The target is a DUF6916 domain-containing protein from Sandaracinus amylolyticus.

Target sequence: MSERLDVSRYRALEGREFTLAPTSDDERWTLSLVLESVRDLGTRDGLSCYSLVFAQREGQSYAPQGTHRLTCSELGEQVLLVVPIGPGPGARMRYEVIFN

Starting minibinder sequence: GLEEIEEELERALEENSFSPEDRIMMYKIFFYYKYFRFALEEGMKDDVREAARIIRRMARKFLEEGRPESEEAARLLRELLEALEEILEEL

Backbone model:
Amino acid sequence: MSERLDVSRYRALEGREFTLAPTSDDERWTLSLVLESVRDLGTRDGLSCYSLVFAQREGQSYAPQGTHRLTCSELGEQVLLVVPIGPGPGARMRYEVIFN
Amino acid sequence: GLEEIEEELERALEENSFSPEDRIMMYKIFFYYKYFRFALEEGMKDDVREAARIIRRMARKFLEEGRPESEEAARLLRELLEALEEILEEL
Repeated sequence: MSERLDVSRYRALEGREFTLAPTSDDERWTLSLVLESVRDLGTRDGLSCYSLVFAQREGQSYAPQGTHRLTCSELGEQVLLVVPIGPGPGARMRYEVIFN
Repeated sequence: GLEEIEEELERALEENSFSPEDRIMMYKIFFYYKYFRFALEEGMKDDVREAARIIRRMARKFLEEGRPESEEAARLLRELLEALEEILEEL
């Protein structure tokens, strides 16, 4: 089932908390992320294309690059490729998800 | 260096001088470049090689297709490819 949402749904969620968790039952970590920014990349083949950048709430531990479970109360759970892109100001790790 | 390339890529994307299709691909390259930079700063050699491989494949194909249409952006991609090659040689 396609879950590609319009970019406007995510713009409405800037500042909201998301939970990141592994897909494997052998791993038991969770991270709290805040949706920091949404970049609209336009439409291709009738699909909204965009980028989401999340900031981690806490310090040094971070998730590796991979397909992970991303959850918020408004949208439920999505399983997406999530990529760490390094700390920004304040040394909080950032993660990016791209829909292209 | 790489910091200058990153700043130029970001500026090019923000100025919105691209066709829609060029913009999507340039941002995709920029996305993997940010991953590459993080991996390099952390000393994660396998991730550096993987990110660089992805960037090189995308950028070379894009340039072979005569894209992006912006000559300034095309030059920037060629500079990126040269920088990646130099870094990979030292890993």

All structures and binding effects here are predicted, not measured, and may be mistaken.

The first mutant is p.Phe31Asn. Phe31 sits on the binder's second helix and rests against Val83, Glu96 and Ile98 in the target's strands. The change is predicted to impair binding. Asn31 reaches the same residues, but the binder's Phe38 slips off the target's Pro84 and Ile85, and a new hydrogen bond from binder Tyr32 to target Gln65 does not compensate. A small polar amide is probably a poor cover for valine and isoleucine, and the starting design remains the running best.

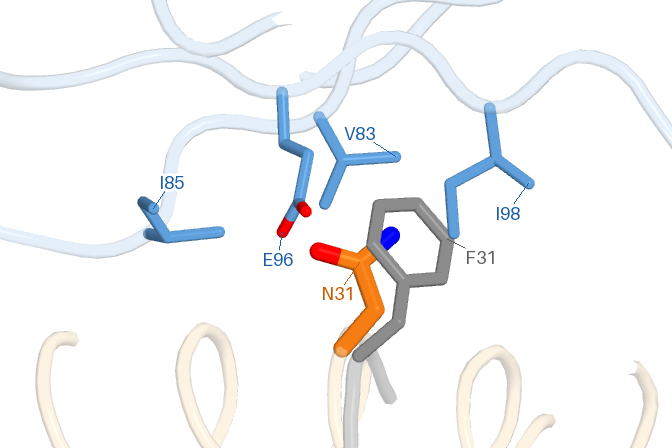
Close-up of p.Phe31Asn with the target's Val83, Ile85, Glu96 and Ile98, showing the old side chain in gray, the new one in orange and target residues in blue. Dashes in these pictures mark polar contacts in a single prediction; some don't hold up in repeat predictions, and the text doesn't count them.

One turn along the helix, p.Lys34Leu replaces a lysine that lies against the target's Ile85 and forms a salt bridge with its Glu96. Computed binding goes down. The mutant cannot be placed reliably on the target, so its contacts are unknown. Leucine could plausibly serve Ile85, but it has no charge to offer Glu96.

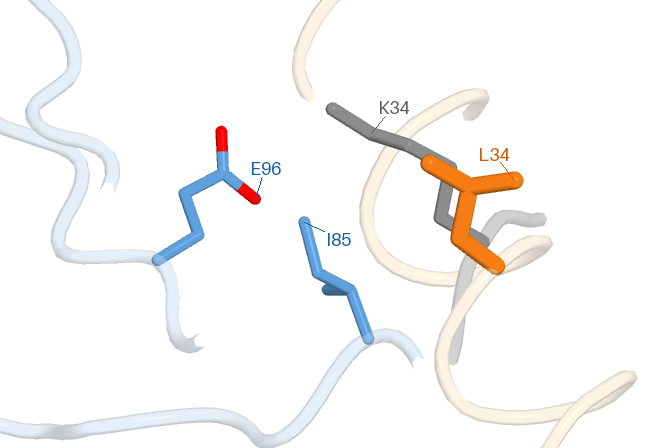
The p.Lys34Leu site with Ile85 and Glu96 of the target.

With p.Lys34Ser, the same partner of Ile85 and Glu96 becomes short and polar. This mutant ranks far worse than the running best, and its position on the target is also uncertain. Serine gives up both the charge and the long aliphatic stem, which may be why it costs more than leucine. Lys34 stays.

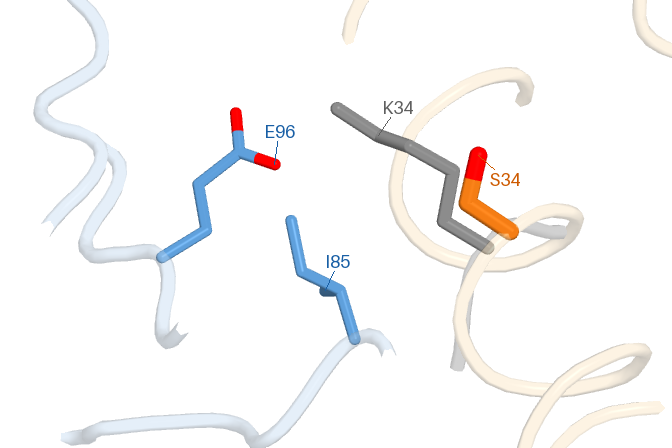
The p.Lys34Ser mutant laid onto the earlier design's pose, with the target's Ile85 and Glu96.

Next, p.Tyr27Phe removes a hydroxyl. The binder's Tyr27 spreads over the target's Arg39, Leu41, Ser51, Glu96 and Ile98, and hydrogen-bonds to Ser51 and Glu96. The change is predicted to destabilize the complex. There is no dependable model of the new interface, but a ring this large may need its hydroxyl to sit comfortably beside those polar groups.

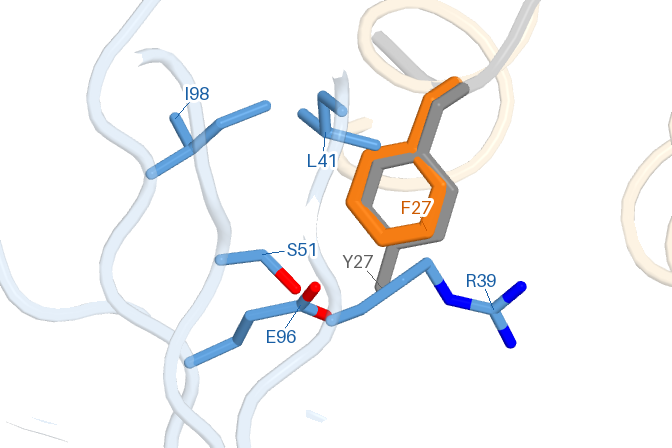
The p.Tyr27Phe change among target residues Arg39, Leu41, Ser51, Glu96 and Ile98.

On the binder's first helix, p.Glu14Gly takes away a glutamate that only grazes the target's Arg39. The mutant ranks worse, and its binding mode is unresolved. So slight a contact explains little, although glycine may loosen the helix as well as removing a negative charge near the arginine.

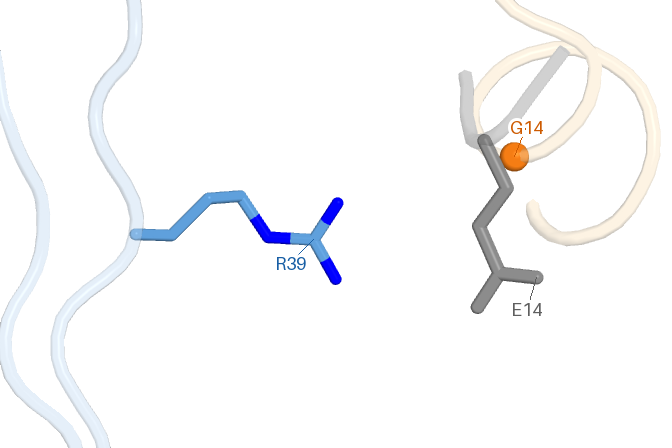
A view of p.Glu14Gly and the target's Arg39.

Back on the second helix, p.Ile24Gly strips off a side chain that nestles against Leu41, Arg44 and Cys49 of the target. Computed binding falls sharply. No trustworthy arrangement of the two chains emerges. Glycine would leave this patch uncovered and favors a helix poorly, and either effect could contribute.

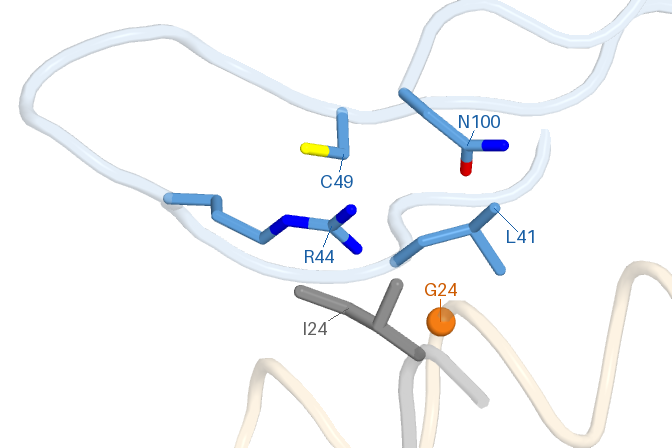
Position 24 in p.Ile24Gly, with target residues Leu41, Arg44, Cys49 and Asn100.

The change p.Lys28Arg keeps the positive charge of a binder residue that leans on the target's terminal Asn100. It is predicted to impair binding, and the model no longer settles on a clear placement. The bulkier guanidinium group may fit less well, but the contacts give no firm reason. The starting design is still the running best.

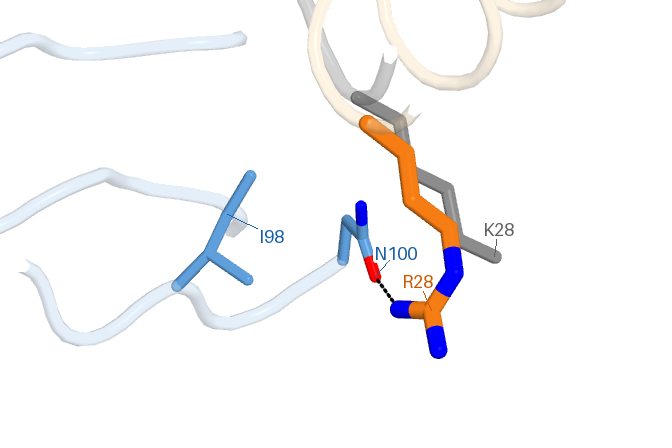
The p.Lys28Arg change beside the target's Ile98 and Asn100.

In p.Leu13Ile, the residue replaced is a first-helix leucine that just brushes the target's Arg39. This change is predicted to improve binding. Ile13 has no persistent contact with the target, but its neighbor Glu14 now forms a salt bridge with Arg39, while the binder's Ile24 loses touch with target Leu41. The benefit therefore looks indirect, perhaps a small shift in how the helices sit. Ile13 is carried into the running best.

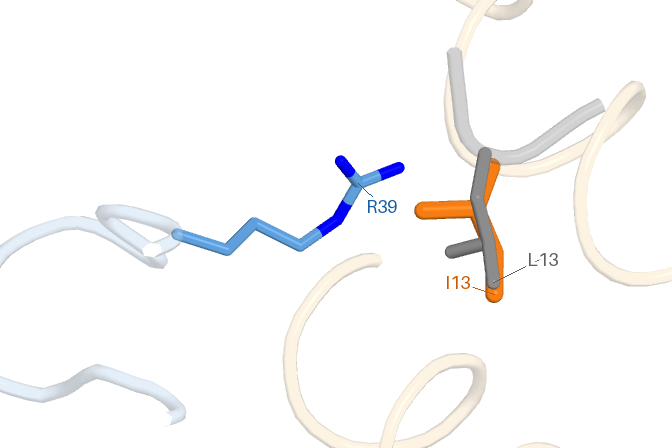
Close-up of p.Leu13Ile with Arg39 of the target.

On that background, p.Ile24Val removes one carbon from a side chain that now touches the target's Arg44 and Cys49. The mutant ranks far worse and has no reliable bound structure. Valine may be too short to hold this end of the helix against the target in the present arrangement, though that is a large penalty for so little.

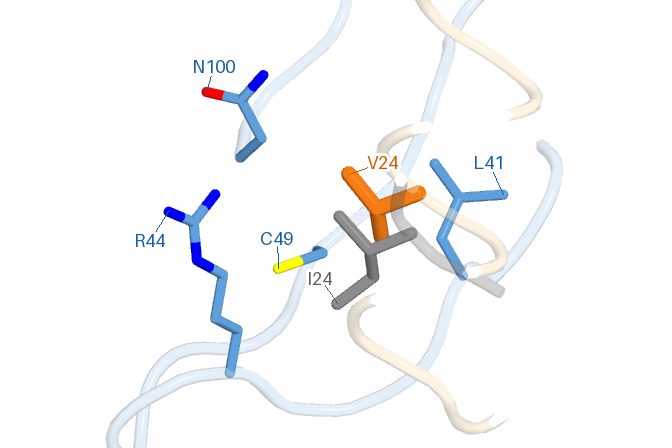
The p.Ile24Val change with the target's Leu41, Arg44, Cys49 and Asn100.

The mutant p.Tyr27Val puts a small branched residue in place of the ring that spans the target's Arg39, Leu41 and Ile98 and hydrogen-bonds to its Ser51 and Glu96. Computed binding goes down. Val27 touches only Leu41, the Glu14 salt bridge disappears, and the binder's Phe31 comes off target Val83. A few neighboring residues find new contacts, but in this setting they apparently cannot replace what the tyrosine supplies.

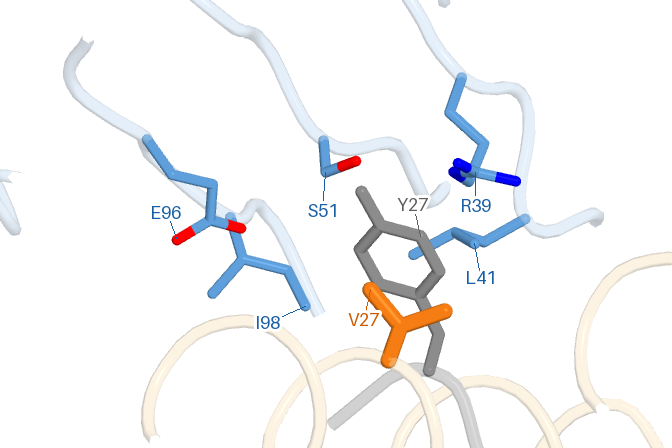
A view of p.Tyr27Val with target residues Arg39, Leu41, Ser51, Glu96 and Ile98.

Farther along the helix, p.Phe38Glu alters a ring that covers the target's loop residue Tyr62 along with Pro84, Ile85, Gly86 and Met93. The change is predicted to destabilize the complex severely, and where the binder sits becomes uncertain. This patch is largely nonpolar, so a carboxylate would probably shed water there without finding a charged partner.

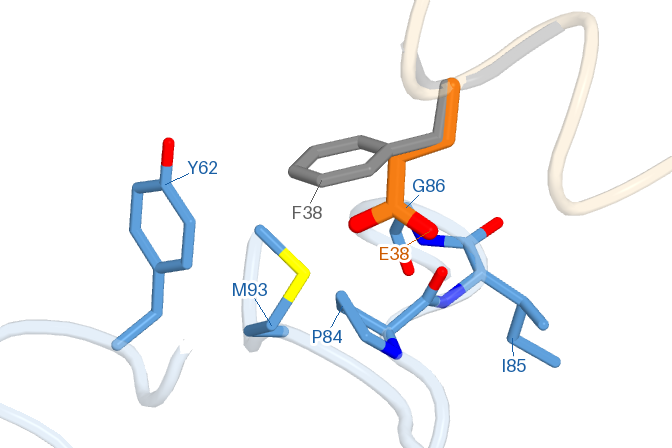
The p.Phe38Glu mutant superposed on the earlier design's pose, with the target's Tyr62, Pro84, Ile85, Gly86 and Met93.

With p.Glu14Gln, the binder glutamate that now pairs with the target's Arg39 becomes a neutral amide of similar size. Computed binding drops steeply. The model gives no dependable complex, but since the main difference is charge, this version of the binder seems to lean heavily on that salt bridge.

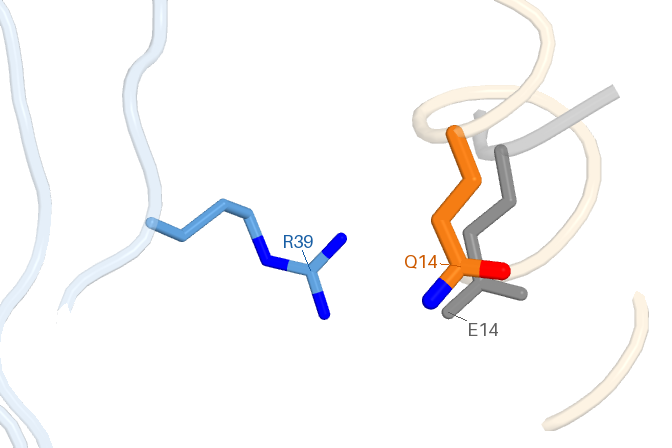
The p.Glu14Gln change next to the target's Arg39.

The change p.Phe38Ile offers an aliphatic side chain where the ring meets the target's Tyr62, Met93 and the stretch from Pro84 to Gly86. It ranks far worse than the running best, again without a credible placement. Hydrophobicity alone appears insufficient here, and a broad, flat face is probably needed to lie across the proline and glycine.

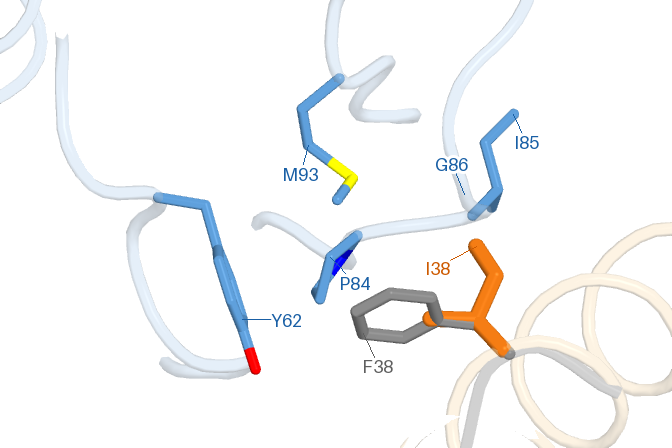
The p.Phe38Ile mutant overlaid on the earlier design's pose, with target residues Tyr62, Pro84, Ile85, Gly86 and Met93.

In p.Phe31Ile, isoleucine likewise replaces a ring, this time the one against the target's Val83, Glu96 and Ile98. The change is predicted to stabilize the complex. Ile31 keeps those partners, and the binder's Lys28, Tyr32 and Tyr35 gain contacts with target Ile98, Val83 and Pro84, respectively. The gain comes despite the loss of the Glu14 and Lys34 salt bridges and of the contact between Phe38 and target Ile85. A compact side chain may let the helix settle closer while, unlike asparagine, keeping the surface nonpolar. Ile31 joins Ile13 in the running best.

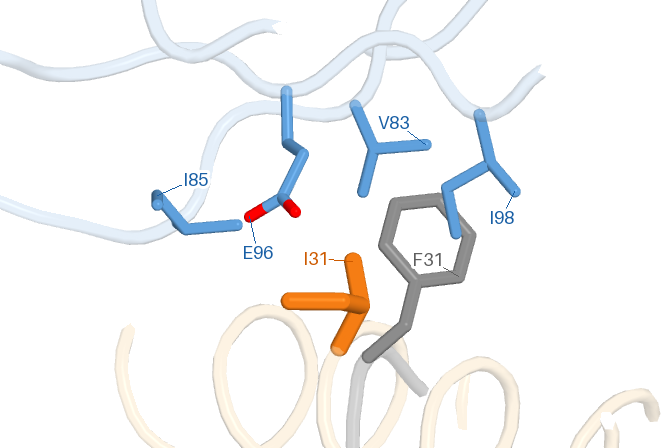
Close-up of p.Phe31Ile with the target's Val83, Ile85, Glu96 and Ile98.

Now p.Glu14Gln is made in a binder whose Glu14 only skims the target's Arg39. Computed binding is essentially unchanged, and Gln14 makes no lasting contact with the target. The contrast with the earlier glutamine mutant suggests that the charge matters chiefly when the salt bridge is formed. The running best keeps Glu14.

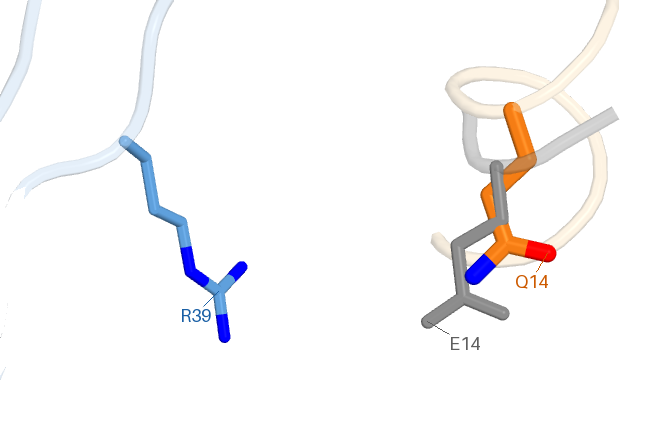
Position 14 in p.Glu14Gln, shown with target Arg39.

The mutant p.Phe38Trp enlarges the ring, which at this stage lies over the target's Tyr62, Pro84, Gly86, Pro87 and Met93. Computed binding goes up. Trp38 touches much the same residues, with Pro87 dropping out in this model, so new partners do not explain the gain. The wider indole probably covers the patch more fully, consistent with the poor showing of glutamate and isoleucine. Trp38 is carried forward.

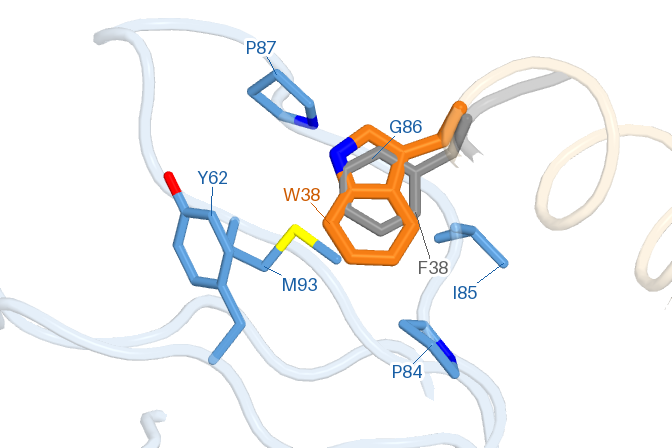
The p.Phe38Trp change with Tyr62, Pro84, Ile85, Gly86, Pro87 and Met93 of the target.

Next, p.Glu14Asp shortens a binder side chain that by now has no regular contact with the target. The mutant ranks about level with the running best. Asp14 stays clear of the target too, as expected if the position has left the interface, and the change is not kept.

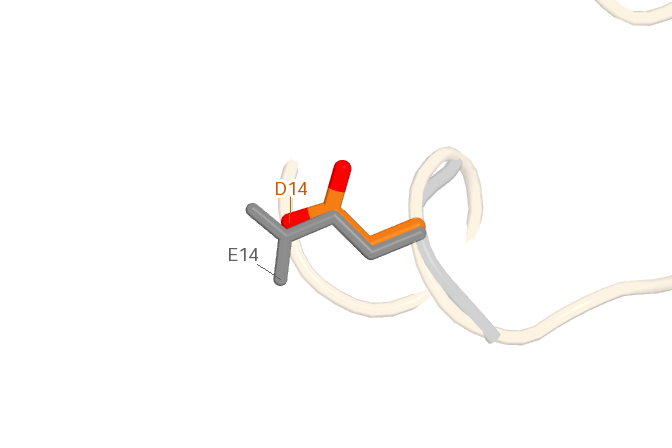
Close-up of p.Glu14Asp, with no target residue near enough to be drawn.

The change p.Tyr27Val returns, now alongside Ile31 and Trp38. Tyr27 still lies across the target's Arg39, Leu41 and Ile98 and hydrogen-bonds to Ser51 and Glu96. This time the change is predicted to improve binding. Val27 gives up the hydrogen bonds but touches Arg39, Leu41 and Ile98. The binder's Arg23 and Ile24 both gain contact with Leu41, and Lys34 recovers its salt bridge to Glu96. The helix may now sit so that a small residue fits snugly, although these mutants do not separate the roles of Ile31 and Trp38 in the reversal. Val27 enters the running best.

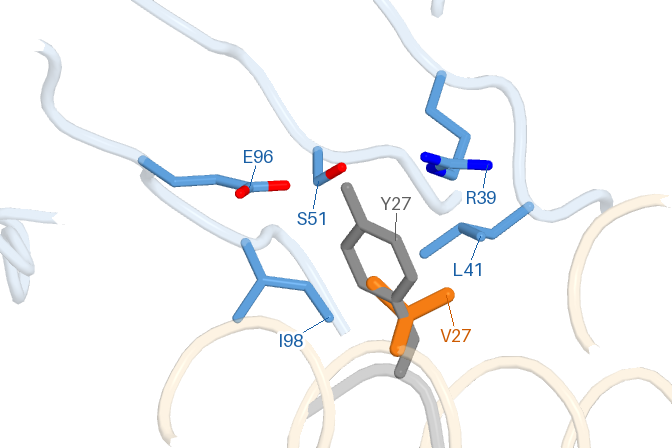
The p.Tyr27Val site with the target's Arg39, Leu41, Ser51, Glu96 and Ile98.

On this background, p.Ile24Val trims a side chain that contacts the target's Leu41, Arg44, Cys49 and Asn100. Computed binding holds about steady. Val24 loses Arg44 but keeps the others. The improved fit elsewhere probably makes the extra carbon less important than before, and Ile24 is retained.

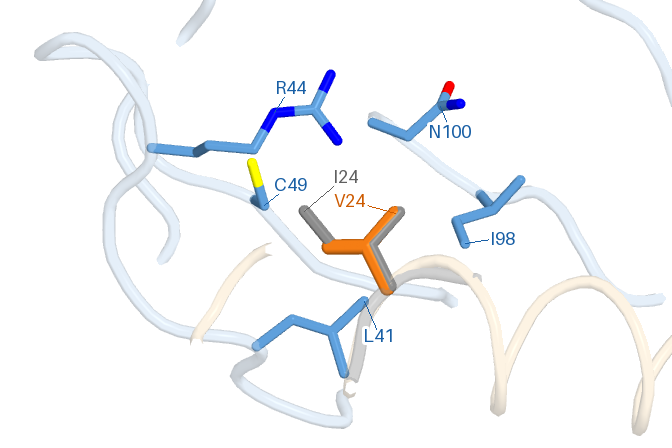
A view of p.Ile24Val with target residues Leu41, Arg44, Cys49, Ile98 and Asn100.

The best design overall is p.Leu13Ile + p.Tyr27Val + p.Phe31Ile + p.Phe38Trp. It ranks far better than the start, and its interface is modelled with confidence.

Final sequence: GLEEIEEELERAIEENSFSPEDRIMMVKIFIYYKYFRWALEEGMKDDVREAARIIRRMARKFLEEGRPESEEAARLLRELLEALEEILEEL

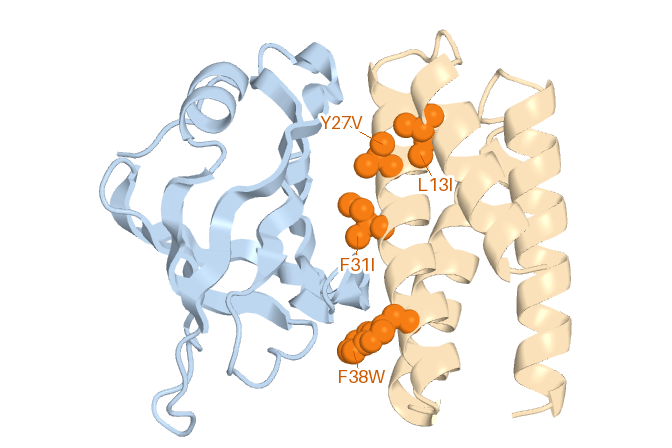
The whole final complex, with the target in pale blue, the binder in pale orange and the side chains that differ from the start as orange spheres.

The predictions favor a binder that lays one helix across the target's strands, with branched nonpolar side chains along most of its length and a large aromatic at one end. Binder position 24 suits isoleucine against the target's Leu41, Arg44 and Cys49. Position 31 favors isoleucine over Val83 and Ile98, and position 38 favors tryptophan over Tyr62, Pro84, Gly86 and Met93. With those in place, valine at 27 is preferred against Leu41 and Ile98; before the changes at 31 and 38, tyrosine does better.

Around this core, the models favor lysine at binder position 34 for the target's Ile85 and Glu96, and lysine over arginine at 28. The binder's Tyr32 and Tyr35 meet target Gln65 and Val83, though neither is tested by substitution. Ile13 seems to help indirectly, and the charge at 14 appears to count mainly while it pairs with Arg39.

The predictions argue against glycine at 14 or 24, phenylalanine at 27, asparagine at 31, leucine or serine at 34, and a charged or aliphatic replacement for the ring at 38. They also favor retesting a change once the rest of the interface has shifted, since the same substitution at 14, 24 or 27 fares differently on different backgrounds.